Side-chain swaps in a minibinder against a Collimonas Csu type fimbrial protein

The binder covered a surface made largely of strands on its target, a Csu type fimbrial protein from Collimonas. Exposed backbone offered hydrogen bonds there, with hydrophobic side chains lying between and beside the strands.

Target sequence: MKYTPGYLSNAGVMAFATVAATALAASDKAAVKASVAANCTIVVVGELNFGALDQSSNESTATGSVFYWCTKGTPYTITLDNGENYDAGSAKRQMKQLGGPGLLPYQLSIDKESGIGNGLPVNARAVLSGTIFGHDIRSSVAADYVDNVTVTIEP

Starting binder, 64 residues: GASKLSFTVGYRRPDDDDDDDYYDYDGVTYYVNSDPDLSPAQRRLNRRQARSILRMLRRERRRR

Predicted complex (target, then binder):
């Protein structure tokens, strides 16, 4: 109690007021902050597989798909490396024979090299297209052939 | 950040892969969560998105 109510003397009568303690509200603002980083994520990759090659054909073709998303409104680029068996002299990607020295040239392209992220829930799709020319099929040793190409999607 | 993935061309990789993140559909093999740098939360999100993608692919096939 901040006062002593009822305090009196005859020589100096003073009126005491009872002061009710009132709680004073206090308020202030706290900053609420967040940020969203620009990001791209590859979700699903469909393998590009030529299957069994037909030596009588002019060419063999195959497609593979990359499903990805980038943060909404984020510009991005898509790049392919030259694979693991690139021949600089002919400027060709090549698949390499499993368990042997054989090489099989092929062409690889992608349907887009840039875009703007849509965010989830919508995934974007990029399509890789591969081609093997018939004369390269006919010159190849009978075997299985593989190459690894790195796809990079960057904001 | 960037997302990178090695993409196999020509021949399917040997079966030393994590089979929990792999789907065969309509003669095509699909791989999920191939980026080794993904967090567990990102892997779960990607699996959910992969189911949505597979539903979309099934719908496209039926409409052709």
């Amino acid at each position: 109690m901040k006062y002593t109510p009822g305090y009196l003397s005859n020589a100096g009568v003073m009126a005491f007021a009872t002061v009710a303690a009132t709680a004073l509200a206090a308020s202030d603002k706290a900053a609420v902050k967040a940020s969203v980083a620009a990001n791209c994520t590859i979700v699903v990759v469909g393998e590009l597989n030529f299957g069994a090659l037909d030596q009588s054909s002019n060419e063999s073709t195959a497609t593979g798909s990359v499903f990805y998303w980038c943060t909404k409104g984020t510009p991005y680029t898509i790049t392919l490396d030259n694979g693991e068996n690139y021949d600089a002299g002919s400027a060709k990607r090549q698949m390499k024979q499993l368990g042997g020295p054989g090489l099989l040239p092929y062409q690889l392209s992608i349907d887009k090299e840039s875009g703007i992220g849509n965010g989830l829930p919508v995934n974007a799709r990029a399509v890789l297209s591969g081609t093997i020319f018939g004369h390269d099929i006919r010159s190849s040793v009978a075997a299985d052939y593989v190459d690894n190409v790195t796809v990079t999607i960057e904001p | 950040g960037a997302s990178k993935l090695s993409f196999t061309v020509g021949y399917r990789r040997p079966d030393d892969d994590d089979d929990d993140d792999y789907y065969d559909y309509d003669g095509v093999t699909y791989y999920v969560n191939s980026d080794p740098d993904l967090s567990p939360a990102q892997r779960r999100l990607n699996r959910r998105q992969a189911r949505s993608i597979l539903r979309m692919l099934r719908r496209e096939r039926r409409r052709r």

The binder's first strand paired with the target stretch from Asp147 to Ile153, and its third strand ran along target Val44 to Glu47. Its helix rested against target Val43, Phe67 and Leu120. All structures and binding effects described here were computed rather than measured. Each mutant was made from, and compared with, the best design so far, called the incumbent.

Mutant 1. Y30F removed the hydroxyl from a third-strand tyrosine that lay against target Val44 and Gly46. Modelled with the target, the mutant seemed no different as a binder and was set aside. Phe30 kept both contacts, suggesting that the hydroxyl was dispensable. Binder Asn33 also gained hydrogen bonds to the backbone of target Ile42 and Val43, without evident benefit.

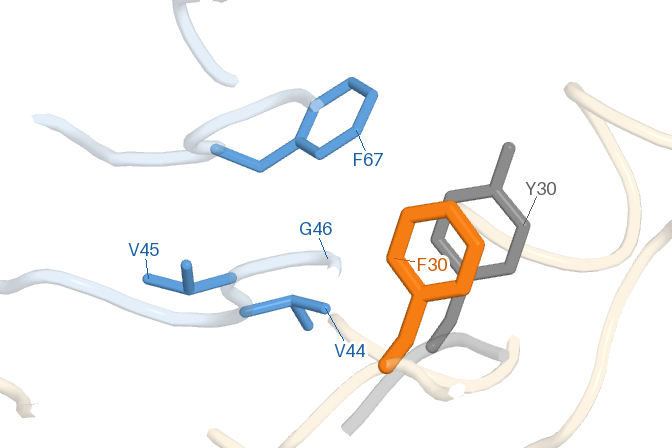
Y30F is shown with the old side chain in gray, the new one in orange, and target Val44, Val45, Gly46 and Phe67 in blue. Each close-up shows one of several predicted models, with close polar atoms joined by dashes; some don't hold up in repeat predictions, and the text doesn't count them.

Mutant 2. L5V shortened a first-strand leucine that touched target Ile42 and Val45 and paired with the backbone of Val151. Predicted affinity rose, making this mutant the incumbent. Val5 kept the same partners, and binder Asn33 gained a backbone hydrogen bond to target Val43. That bond had also appeared with Y30F, so a better fit of the smaller side chain may have mattered more.

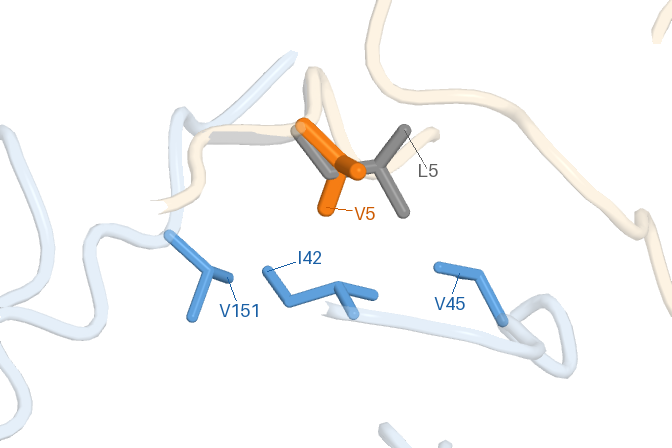
L5V is shown with target Ile42, Val45 and Val151.

Mutant 3. Y11P replaced a loop tyrosine that contacted target Asp144 and shared a backbone hydrogen bond with Tyr145. The swap left predicted binding about as it was and was not kept. Pro11 touched target Asp144 and Val146 but lost the bond, consistent with proline's lack of an amide hydrogen. Gain and loss may have cancelled.

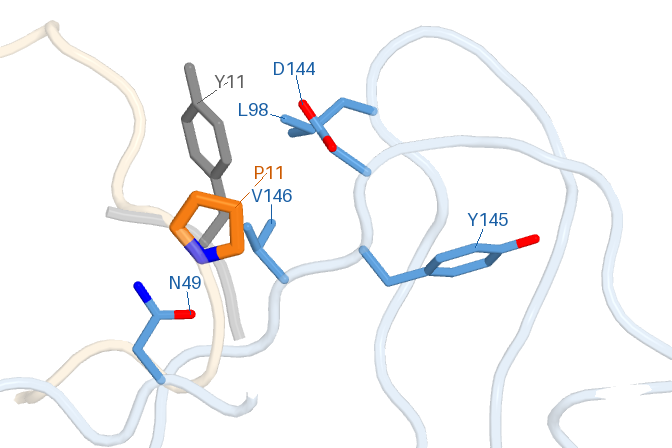
Y11P is shown with target Asp144, Tyr145 and Val146.

Mutant 4. V5I enlarged the valine beside target Ile42 and Val45. The model showed looser binding, so valine stayed. Ile5 made the same contacts, while binder Asn33 lost its bond to target Val43. With leucine and isoleucine both trailing valine, small size seemed more important than branching near the backbone.

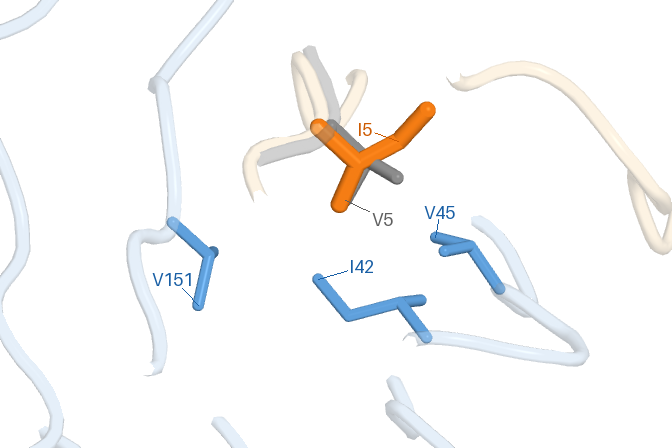
V5I is shown with target Ile42, Val45 and Val151.

Mutant 5. G1H added a side chain to the terminal glycine, whose backbone hydrogen-bonded to target Ala38, Asn39 and Cys40. The result was predicted to be about as good a binder, and the incumbent stood. His1 lost the bond to target Asn39, kept the others, and apparently found nothing for its ring to engage.

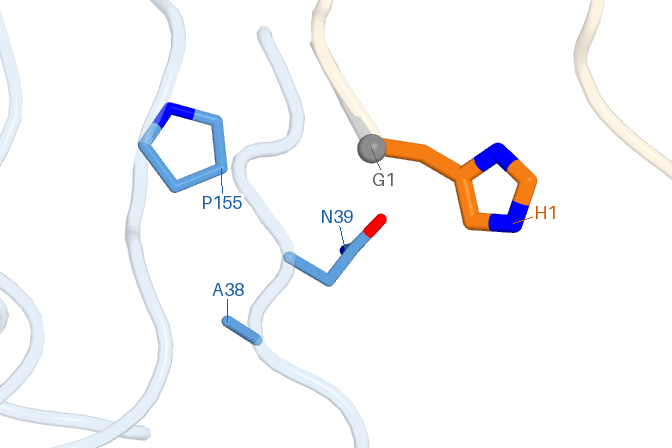
G1H is shown with target Ala38, Asn39 and Pro155.

Mutant 6. N33D put a negative charge on a loop residue whose backbone bonded to target Val43. In the modelled complex it seemed a weaker binder and was dropped. Asp33 lost that bond and only grazed target Ile42. A carboxylate may have been costly beside this nonpolar stretch.

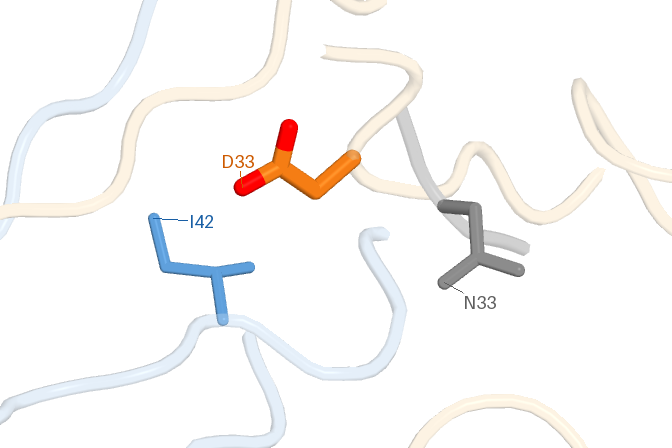
N33D is shown near target Ile42, with the old binder laid onto the new pose.

Mutant 7. K4S shortened a first-strand lysine lying across target Thr150 and Thr152. Computed affinity sank below the incumbent's, so lysine remained. Ser4 touched and hydrogen-bonded to target Thr152 but no longer reached Thr150. The new bond perhaps could not replace the cover given by lysine's long hydrocarbon stem.

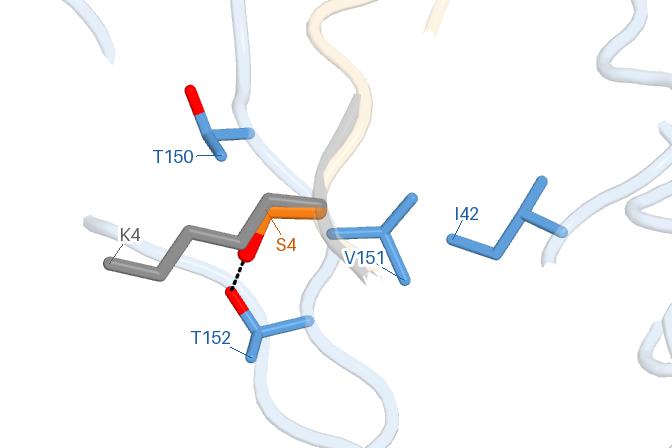
K4S is shown with target Ile42, Thr150, Val151 and Thr152.

Mutant 8. F7I replaced a first-strand ring nestled among target Val45 to Leu48, Gly64, Val66 and Leu128. This left modelled binding essentially unchanged, and phenylalanine stayed. Ile7 touched target Val45, Leu128 and Val151 and preserved the backbone pairing with Val149. A differently shaped hydrophobic group apparently served about as well.

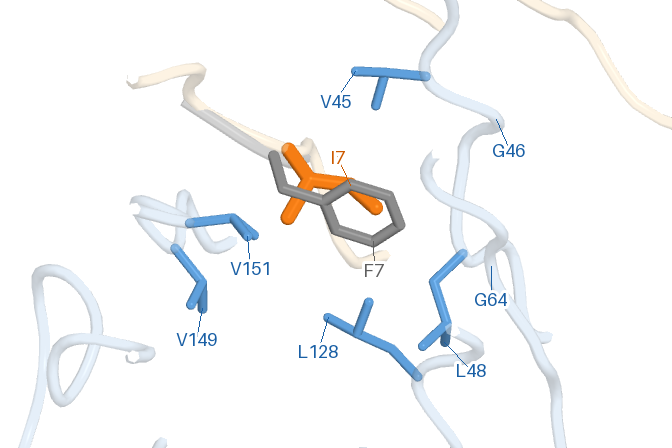
F7I is shown with target Val45, Leu48, Leu128 and Val151.

Mutant 9. G10L added bulk at a loop glycine that shared a backbone hydrogen bond with target Leu48. The prediction was looser binding, and the swap was discarded. Leu10 kept the bond but gained no contacts, while binder Lys4 lost touch with target Thr150. The loop may have needed glycine's small size or backbone freedom.

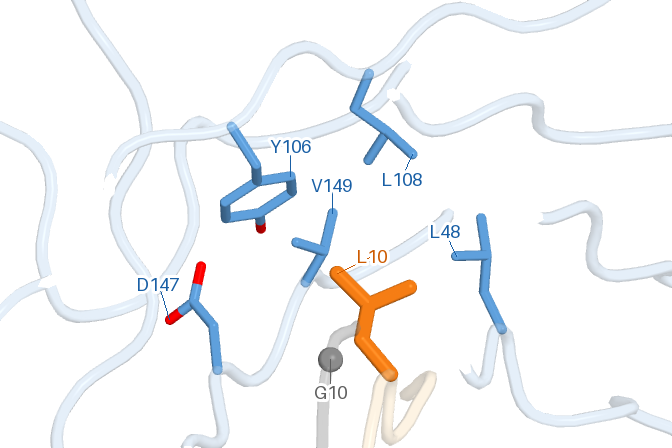
G10L is shown with target Leu48, Tyr106 and Leu108, with the old binder laid onto the new pose.

Mutant 10. Y31R replaced a third-strand tyrosine that touched and hydrogen-bonded to target Glu47 and paired with the backbone of Val45. The swap gave a roughly equal predicted binder and was not adopted. Arg31 kept the pairing and formed a salt bridge with target Glu47. Charged groups give up favorable contact with water to pair, which may have offset the attraction.

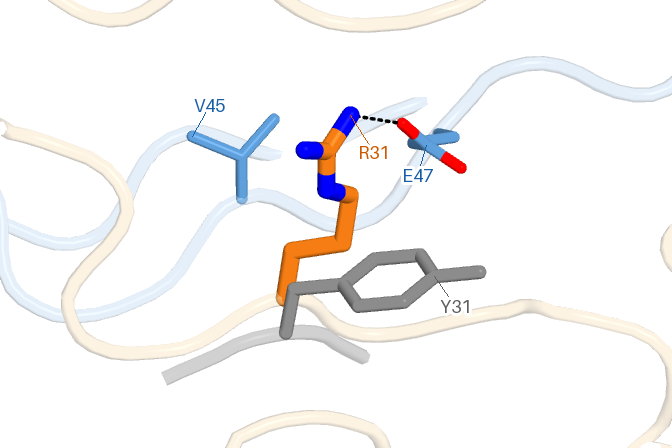
Y31R is shown with target Val45 and Glu47.

Mutant 11. T8S removed a methyl group from a first-strand threonine hydrogen-bonded to target Asn148. As modelled, the mutant seemed to bind no differently, so threonine stayed. Ser8 made the same bond, suggesting that the methyl contributed little.

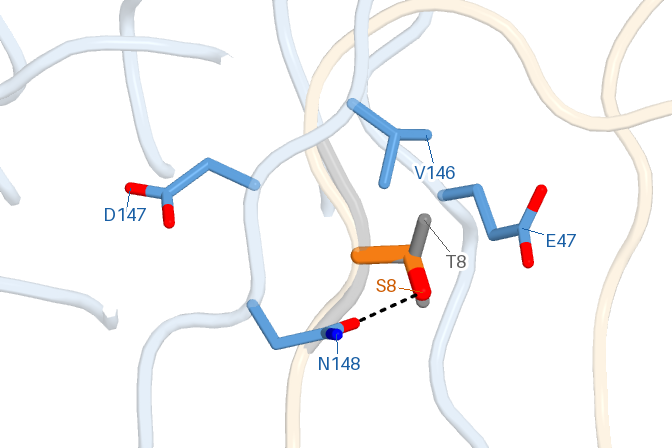
T8S is shown with target Glu47, Val146, Asp147 and Asn148.

Mutant 12. Y30N put a small polar amide in place of the ring covering target Val44 and Gly46. Predicted affinity fell far below that of the incumbent, which was retained. The mutant could not be placed reliably on the target, leaving its contacts unknown. Since phenylalanine had been tolerated, loss of the ring's broad nonpolar face was the likely cause.

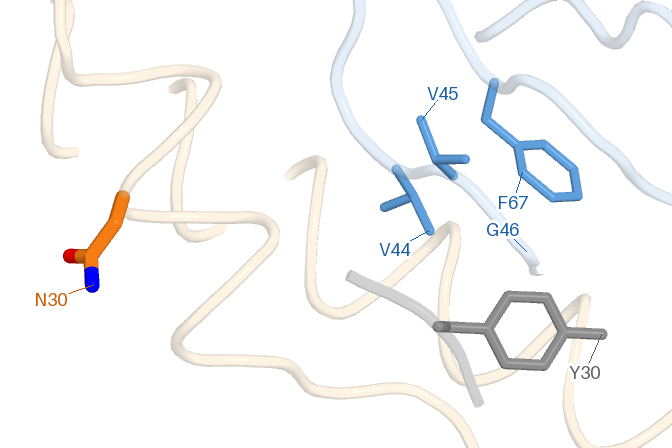
Y30N is shown laid onto the earlier design's pose, with target Val44, Val45, Gly46 and Phe67.

Mutant 13. R13Y replaced a loop arginine that only brushed target Glu47. The swap weakened predicted binding and was dropped. Tyr13 found no lasting partner on the target. The contacts did not explain the decline, though a longer-range charge attraction may have been lost.

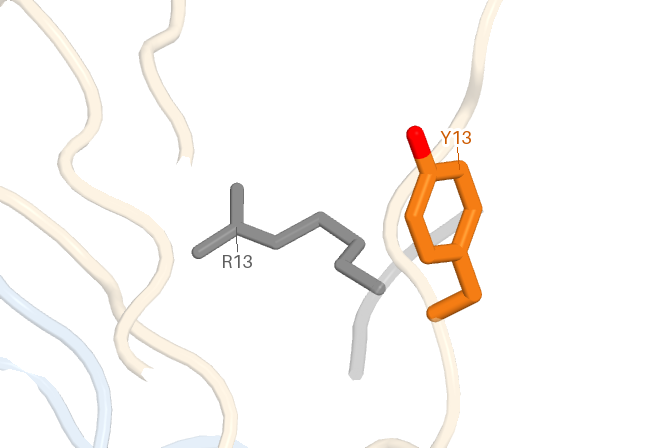
R13Y is shown with the old binder laid onto the new pose and no target residue close enough to draw.

Mutant 14. N46S shortened a helix asparagine resting on target Val43. The model showed far looser binding, so asparagine stayed. Ser46 scarcely reached that valine, and binder Phe7 traded contacts with target Gly46 to Leu48 for Leu80 and Val149. Similar shifts had accompanied harmless swaps, so poorer seating of the helix seemed the likelier cause.

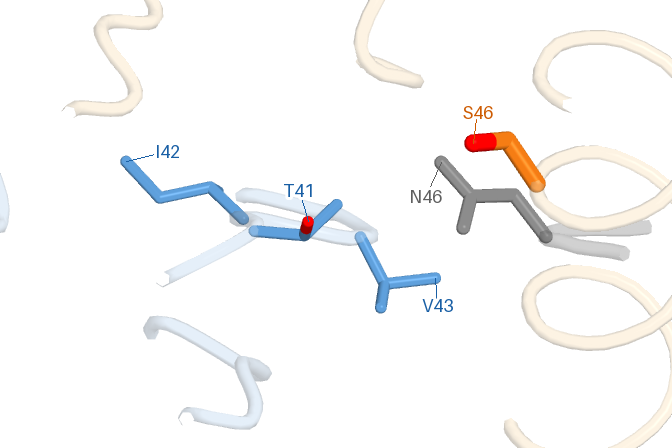
N46S is shown with target Thr41, Ile42 and Val43.

Mutant 15. F7Y added a hydroxyl to the ring lying among target Val45 to Leu48, Gly64, Val66 and Leu128. The swap made a stronger predicted binder, and L5V/F7Y became the incumbent. Tyr7 kept most of those contacts, reached target Val151, and hydrogen-bonded to the backbone of target Gly46 and Leu48. Its hydroxyl probably satisfied polar groups in a largely hydrophobic site, which neither phenylalanine nor isoleucine could do.

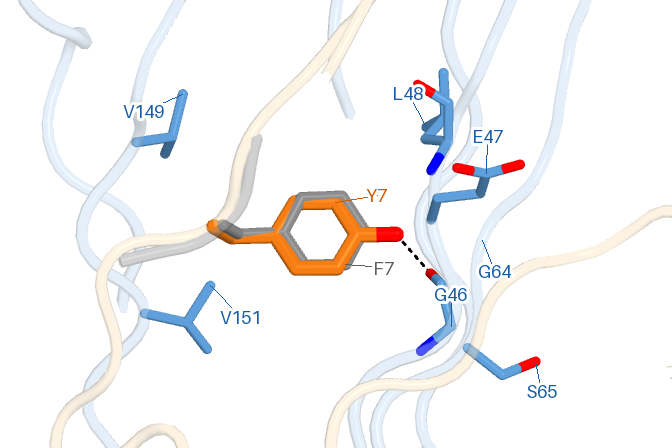
F7Y is shown with target Gly46, Glu47, Leu48 and Val151.

Mutant 16. R12P replaced a loop arginine that had no consistent contact with the target. The modelled mutant seemed neither stronger nor weaker and was set aside. Pro12 leaned against target Asn49, apparently for little net gain.

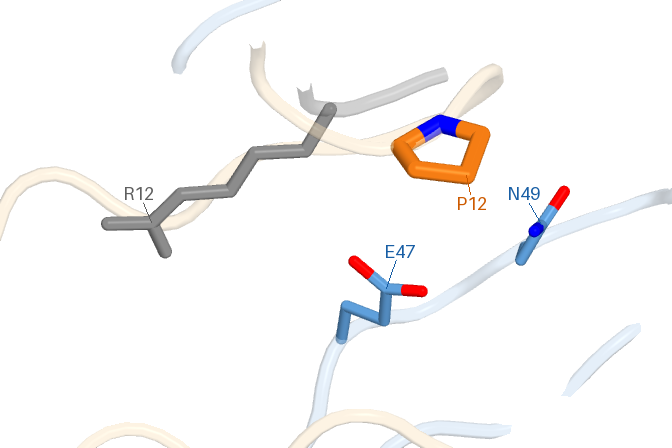
R12P is shown with target Glu47 and Asn49.

Mutant 17. Y11P, now made in L5V/F7Y, again replaced the tyrosine that touched target Asp144 and bonded to the backbone of Tyr145. Predicted affinity rose above the incumbent's, and the swap was kept. As before, Pro11 lost the bond and contacted target Asp144 and Val146, but this time binder Val9 also reached target Met95. In mutant 3, binder Phe7 had lost contact with target Gly46 to Leu48, whereas Tyr7 showed no such loss here. Its hydrogen bonds may have steadied the strand enough for a stiffer loop to pay off.

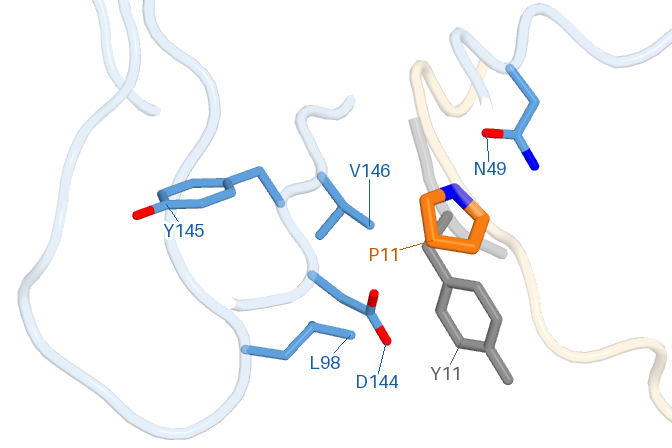
Y11P is shown with target Asn49, Leu98, Asp144, Tyr145 and Val146.

The best design overall was L5V/F7Y/Y11P. It was predicted to bind far better than the starting binder, and its interface was modelled with confidence.

Final sequence: GASKVSYTVGPRRPDDDDDDDYYDYDGVTYYVNSDPDLSPAQRRLNRRQARSILRMLRRERRRR

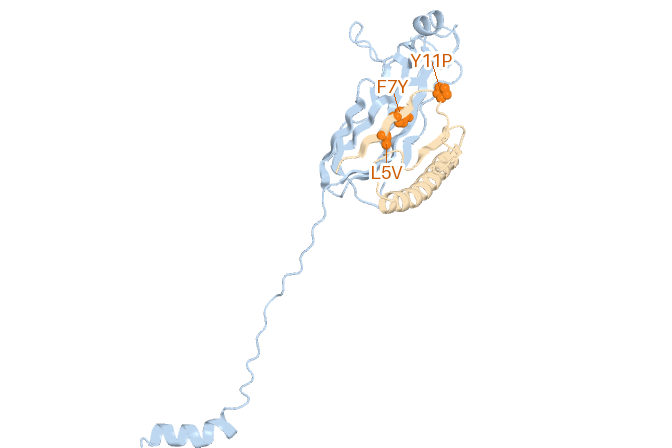
The whole final complex is shown with the target in pale blue, the binder in pale orange, and the L5V/F7Y/Y11P side chains as orange spheres.

The predictions favored a binder that paired its strands with the target's backbone and fitted side chains closely around them. In the binder's first strand, that meant a compact valine at position 5, a tyrosine at 7 to reach the backbone of target Gly46 and Leu48, and lysine rather than serine at 4. The following loop did best with glycine at 10, arginine at 13 and proline at 11, although the proline helped only once Tyr7 was present. Elsewhere, the interface appeared to depend on an aromatic ring at binder position 30, over target Val44 and Gly46, and on asparagine at binder position 46, against target Val43.

The swaps tried at binder positions 1, 8, 12 and 31 made little predicted difference, even when they added a contact or a salt bridge. The models disfavored extra bulk at positions 5 and 10, aspartate at 33 and tyrosine at 13. Above all, they disfavored trading the ring at 30 for a small polar group or shortening the asparagine at 46.